The surface covered by the binder was a largely hydrophobic patch, where a helix of the target lay beside its C-terminal strand. The target was small ribosomal subunit protein uS10c from Rhodymeniophycidae, and the binder was a helical miniprotein of 63 residues.

Target sequence: MEQTIENKVRIRLKTYEPKLLTTSCNNIINTINRTEAKIIGPMSMPTKRKIYCVLRSPHVDKDSREHFEIRIYTKIIDVHKPSSTTVDALMKLSIPAGVDVEVKI

Starting binder: DDEVVEAFRKYMSDREFERFKRLVKELDHFKAMMLLYAIQLKRGIKIPQKYVDRLLEYFRENQ

Here is the predicted structure of the unmutated complex.
Amino acid sequence: MEQTIENKVRIRLKTYEPKLLTTSCNNIINTINRTEAKIIGPMSMPTKRKIYCVLRSPHVDKDSREHFEIRIYTKIIDVHKPSSTTVDALMKLSIPAGVDVEVKI
Amino acid sequence: DDEVVEAFRKYMSDREFERFKRLVKELDHFKAMMLLYAIQLKRGIKIPQKYVDRLLEYFRENQ
């Protein structure tokens, strides 16, 4: 008998809003906890910072530039041995539009 | 006419494929991948990783 299915699914959540990330992560965890699958995490990844340099005035040289910082928050949830019940529950879950969810299987 | 999706047709029923195709067209990464995992569980199969990786790249490029 050939065993070809991975034991885990990795869910990665990324957003610009830390409160939205926490809420979405908790919703996913609560959904999985109602099933027999095992959760590892949530694991918080180092916050990624993106810095943008813009000129506020056409008459200002490079020494008067402004910098804007955008932070990207990432959490990872590993789900071990998800059952069909686990997957069905996750399929019904609604993910807010501000959260980018990636799944690795 | 997305050839990245057509690679999955032989691993699922016509109904499952239409749902999968719709999820990919909607760029619903989360549910598309969960559907693939559900099909693997139901049928006890592993969809070749090269097709899965190609789909993941498609999502990355179209976000």

At the outset, the binder's third helix formed most of the interface. Its F30, M33 and M34 together covered target L90, M91, I95, V103 and I105, among others, while its Y37 reached target V9, P82, V87 and I105. Binder H29, K31 and Y37 also made hydrogen bonds to the target's backbone.

All structures and effects on binding were a prediction model's judgments, not measurements. Each variant was built on and compared with the parent, the best design up to that point.

F30->V + K31->A + Y37->V was predicted to weaken binding. The binder adopted a different pose, with position 30 leaving the patch around target I95 for P82, and position 37 moving to target L90 and M91. The shorter side chains probably could not hold the original orientation, though no single replacement could be blamed.

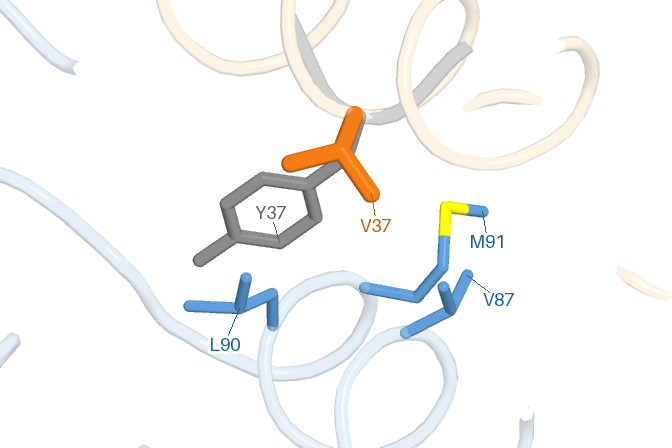
Y37->V near target V87, L90 and M91, with the old binder laid onto the new pose (old side chain gray, new one orange, target residues blue). In every panel, a dashed line is a polar contact in that particular model; a bond that most other predictions lack is treated as absent in the text.

K31->Y + M34->Y + I45->Y ranked far worse. The binder could no longer be placed reliably on the target. Its K31 and M34 had both rested against target M91, so aromatic rings may have been too bulky there.

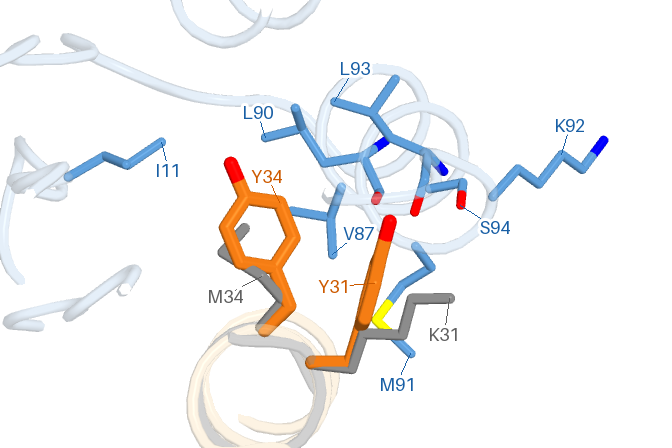
M34->Y and K31->Y, with the variant laid onto the parent's pose near target V87, L90 and M91.

R19->L left predicted binding about the same. The arginine, on the second helix, had only grazed target M91, and the leucine made no lasting contact, suggesting that little depended on this position.

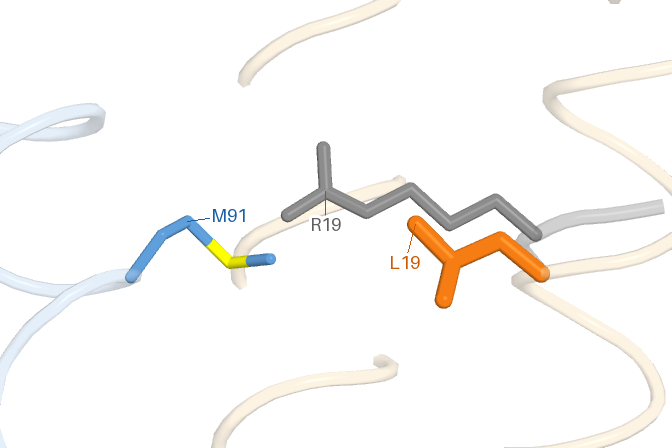
R19->L beside target M91.

L36->I ranked level with the parent. Isoleucine settled against target I105, which leucine had only brushed, but the closer contact brought no evident benefit and the replacement was not kept.

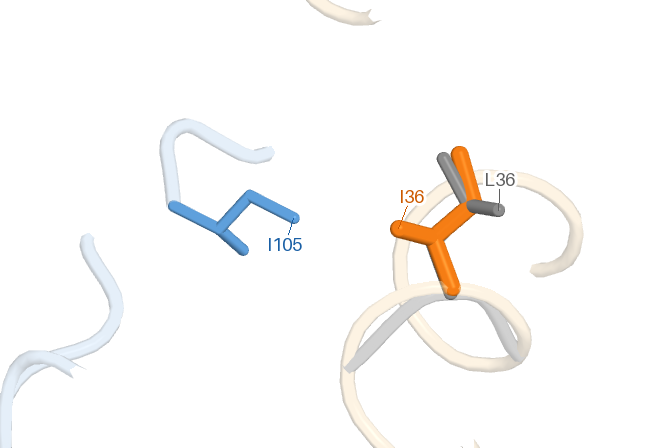
L36->I beside target I105.

With Q40->E, predicted binding was weaker. Glutamine had lightly touched target I5 and I105, and glutamate kept only the latter, although binder F30 gained contact with target I11. A negative charge may have been unwelcome beside the target's hydrophobic C-terminal residue.

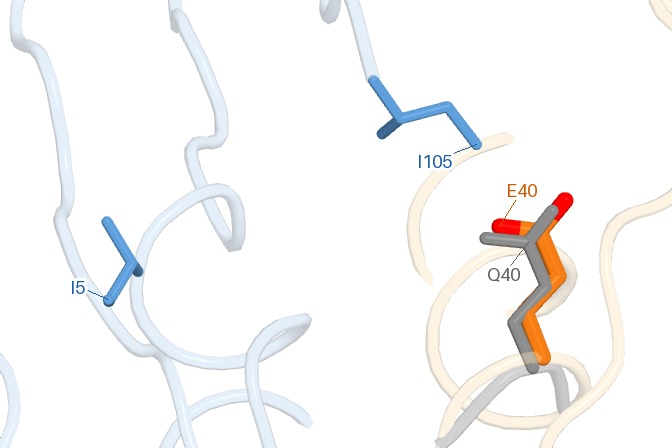
Q40->E with target I5 and I105.

F30->M + K31->R + M34->I was predicted to strengthen binding. Arginine kept lysine's hydrogen bond to the backbone of target M91 and added one to that of L93, as its branched guanidinium group allows. Binder M30 and I34 gave up target L90 but stayed on hydrophobic surface. Elsewhere, binder Y37 gained a hydrogen bond to the backbone of target P82, and binder V52 met target I105. The added bonds and packing plausibly helped, but the credit belonged to the set, and this variant became the parent.

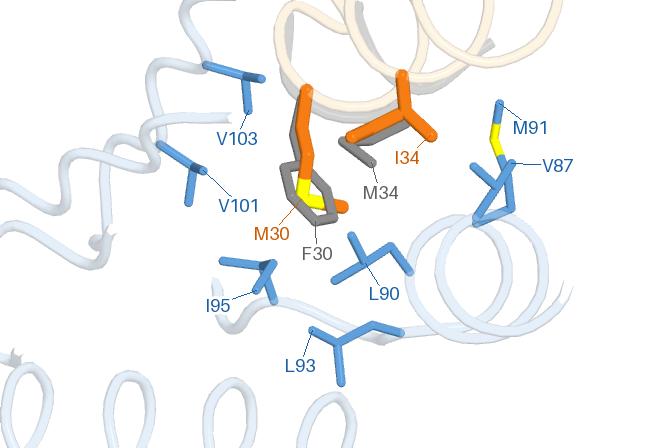
F30->M and M34->I among target V87, L90, M91, I95, V101 and V103.

I34->T + Y37->H + L41->Y ranked far worse, and no trustworthy pose emerged. Binder I34 and Y37 had shared target V87, while binder L41 lay on target S83. Smaller, more polar residues at 34 and 37 probably suited the greasy surface poorly, though the ring at 41 may also have interfered.

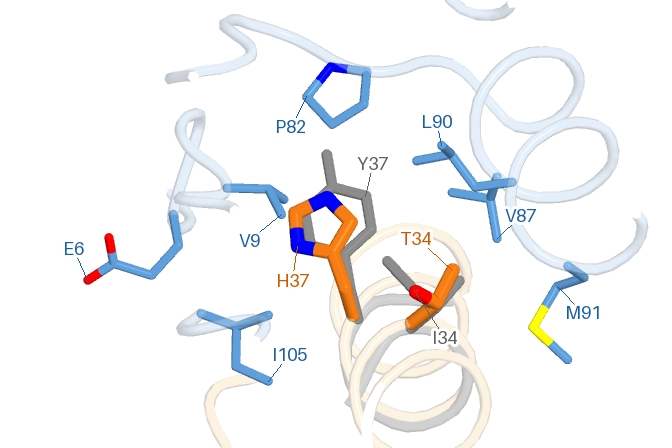
Y37->H and I34->T with target V9, P82, V87, M91 and I105.

Predicted binding was stronger with Y51->K + V52->L + L56->I, all on the fourth helix. Binder L52 kept valine's contact with target I105, and binder I56 packed against target K104, which the old leucine had scarcely reached. Position 51 had no steady partner before or after. A snugger fit along the target's terminal strand was a plausible cause, and all three replacements were carried forward.

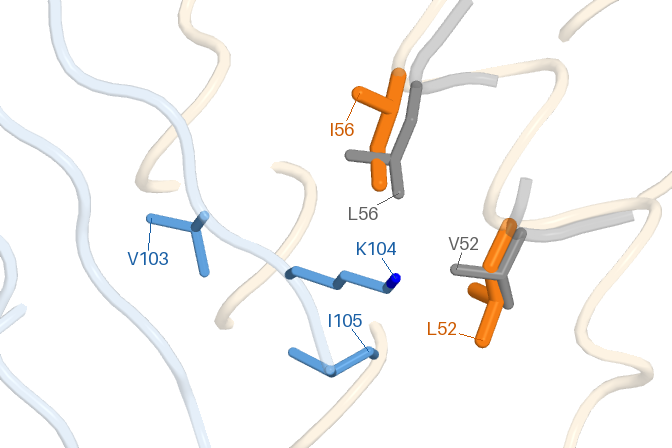
L56->I and V52->L along target V103, K104 and I105.

Y37->L was predicted to weaken binding greatly. Tyrosine had spanned target V9, P82, V87 and I105 and hydrogen-bonded to the P82 backbone, whereas leucine sat on target L90 and M91. Because this replacement came alone, it marked the tyrosine as an anchor, probably through the combination of a broad ring and a hydroxyl group.

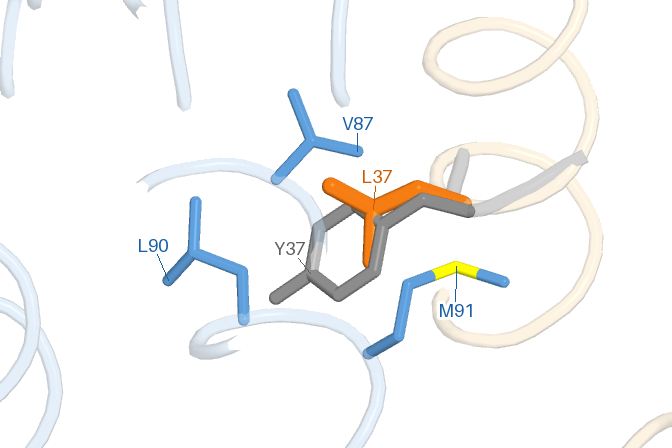
Y37->L near target V87, L90 and M91, with the old binder laid onto the new pose.

K10->P made no appreciable difference to the ranking. Neither residue engaged the target from this site on the first helix. Proline tends to disrupt helices, but any such cost went unseen here, and the parent was retained.

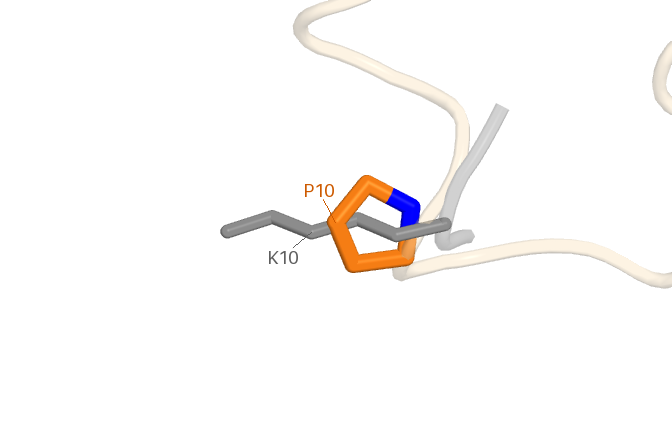
K10->P, with no target residue close enough to draw.

R19->A + Y37->L + D53->N gave much weaker predicted binding. The pose shifted, binder L37 lay on target V87, L90 and M91, and binder M30 lost target I95 and V101. Positions 19 and 53 gave up only glancing contacts. Losing the tyrosine, already costly alone, was probably explanation enough.

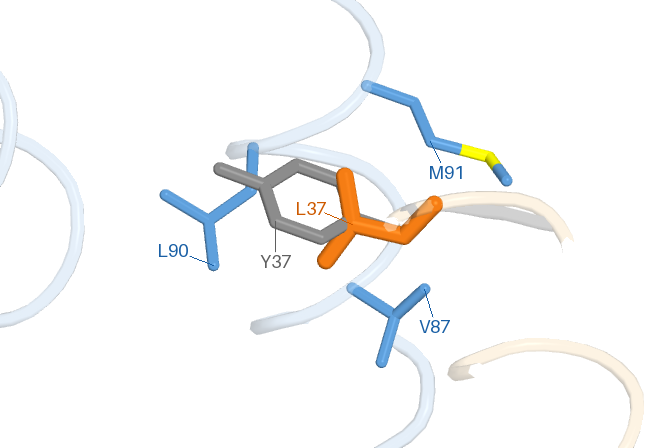
Y37->L and target V87, L90 and M91, with the old binder superimposed on the new pose.

D53->N by itself ranked about the same as the parent and was not kept. Both side chains merely skimmed target K104, so the aspartate's charge apparently contributed little despite the nearby lysine.

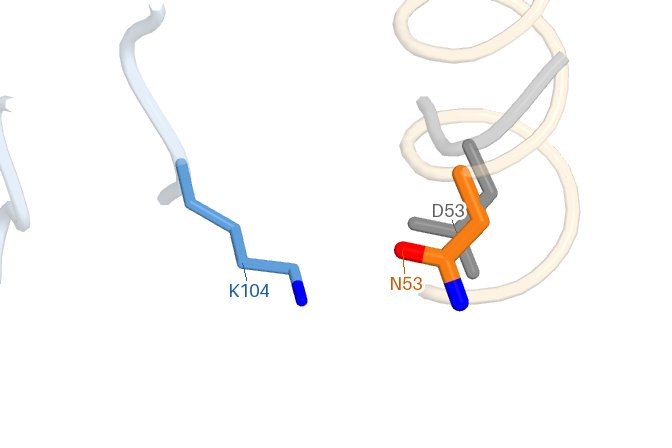
D53->N beside target K104.

R19->H + L35->M + L41->E ranked worse. Binder L41 had rested on target S83, whereas glutamate only brushed target N7. Position 19 kept its faint contact with target M91, and position 35 lost its own. The lost packing at 41 was the likeliest cause, although it was not tested alone.

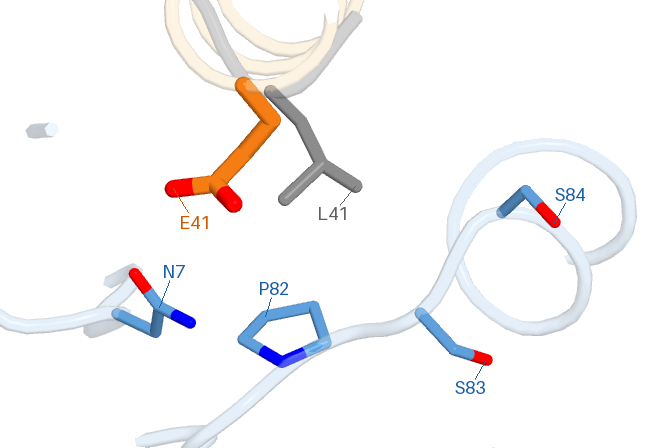
L41->E with target N7, P82, S83 and S84.

L27->G was predicted to strengthen binding, and it passed into the parent. Neither residue at this loop position made steady contact with the target, and binder H29 actually lost its packing on target E102 and its hydrogen bond to target V103. The contacts did not explain the gain. Glycine may have eased the turn into the third helix.

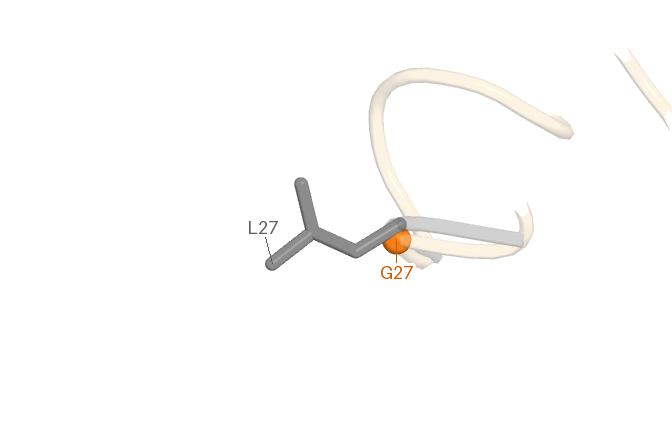
L27->G, with no target residue near enough to show.

With I34->M + L52->Y + I56->N, predicted binding was far weaker. Binder I56 had lain across target E102 and K104, but asparagine hardly reached target V103. Binder Y52 stayed on target I105, yet binder Q49 lost its hydrogen bond to that residue's backbone. Position 34 traded target M91 for L90, and binder H29 regained target E102. Since methionine at 34 had been accommodated in the starting design, a loosened fourth helix seemed the more likely problem.

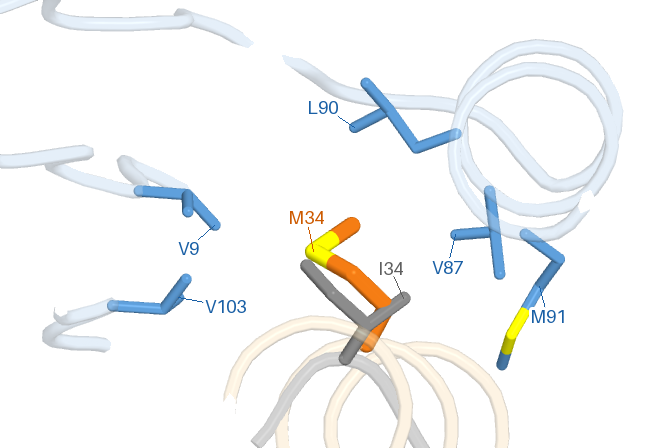
I34->M among target V9, V87, L90, M91 and V103.

R19->E + A38->L + L52->F ranked far worse. Position 38 still met target V87, position 52 still met target I105, and position 19 lost only a marginal contact, so the contacts offered no clear reason. The larger side chains at 38 and 52 may have crowded an already close fit.

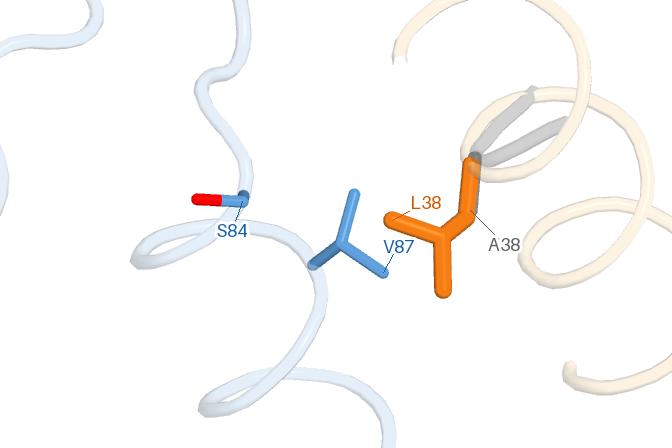
A38->L beside target S84 and V87.

M30->Y + R31->L + M33->L was predicted to weaken binding sharply. Tyrosine added packing and a backbone hydrogen bond at target L90, and binder L33 kept methionine's partners. However, leucine at 31 could not make arginine's hydrogen bonds to target M91 and L93. Binder I34 and A38 also came off target V87, and binder Y37 lost its bond to target P82. A local gain seemed to have come with poorer seating of the whole helix.

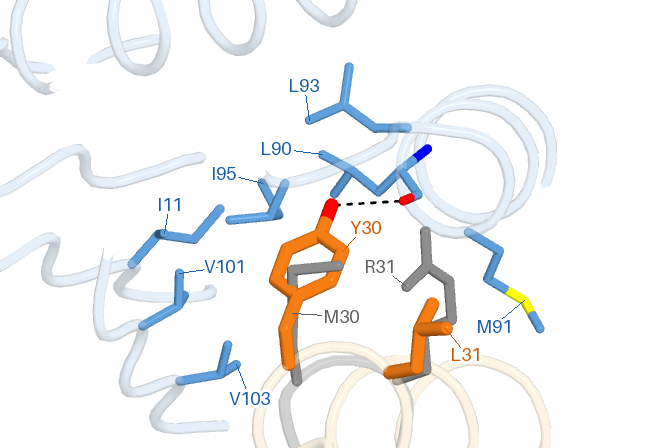
M30->Y and R31->L with target L90, M91, L93, I95, V101 and V103.

R60->Y ranked worse. Arginine had formed a salt bridge with target E102. Tyrosine packed against the same glutamate and hydrogen-bonded to it, but this apparently did not make up for the lost charge pairing.

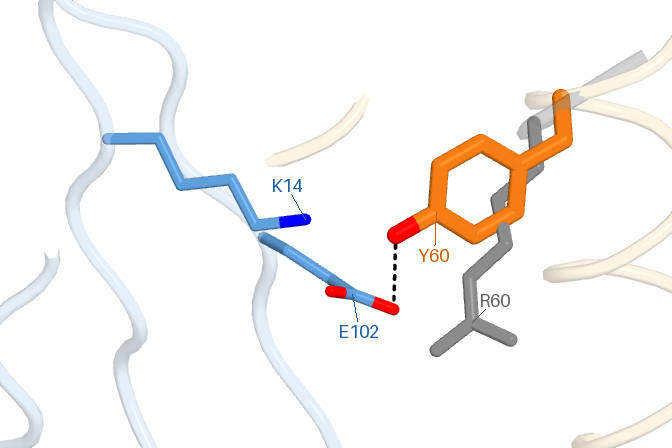
R60->Y with target K14 and E102.

The best design overall carried F30->M + K31->R + M34->I, then Y51->K + V52->L + L56->I, and then L27->G. It ranked far better than the start, and its interface was predicted with confidence.

Final binder: DDEVVEAFRKYMSDREFERFKRLVKEGDHMRAMILLYAIQLKRGIKIPQKKLDRLIEYFRENQ

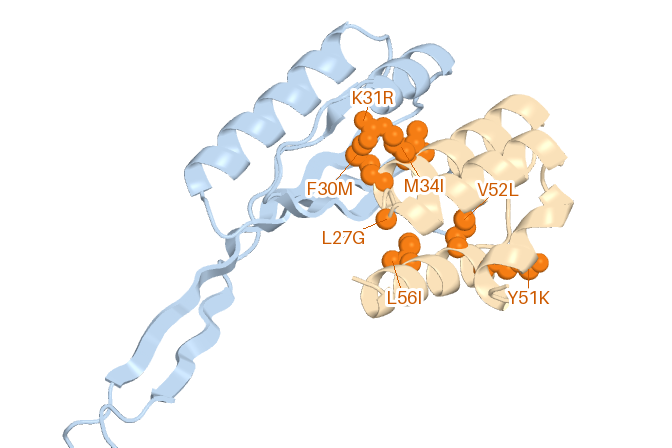
The final complex, with the target pale blue, the binder pale orange and side chains that differ from the start as orange spheres.

The predictions favored a binder with one helix on the target's hydrophobic patch and another along its terminal strand. The clearest preferences, each isolated by a single replacement, were tyrosine at binder position 37, packed around target P82 and bonded to its backbone, arginine at 60 opposite target E102, and glycine in the loop at 27.

Evidence from grouped replacements was less direct. It favored methionines at binder positions 30 and 33 over target V103, arginine at 31 for backbone hydrogen bonds, isoleucine at 34 and a small residue at 38 against target V87, and aliphatic side chains at 41, 52 and 56. The predictions disfavored shrinking binder Y37 or placing glutamate at 40 and, more tentatively, glutamate at 41, polar residues at 34 or 56, and aromatic bulk at 31, 34 or 52.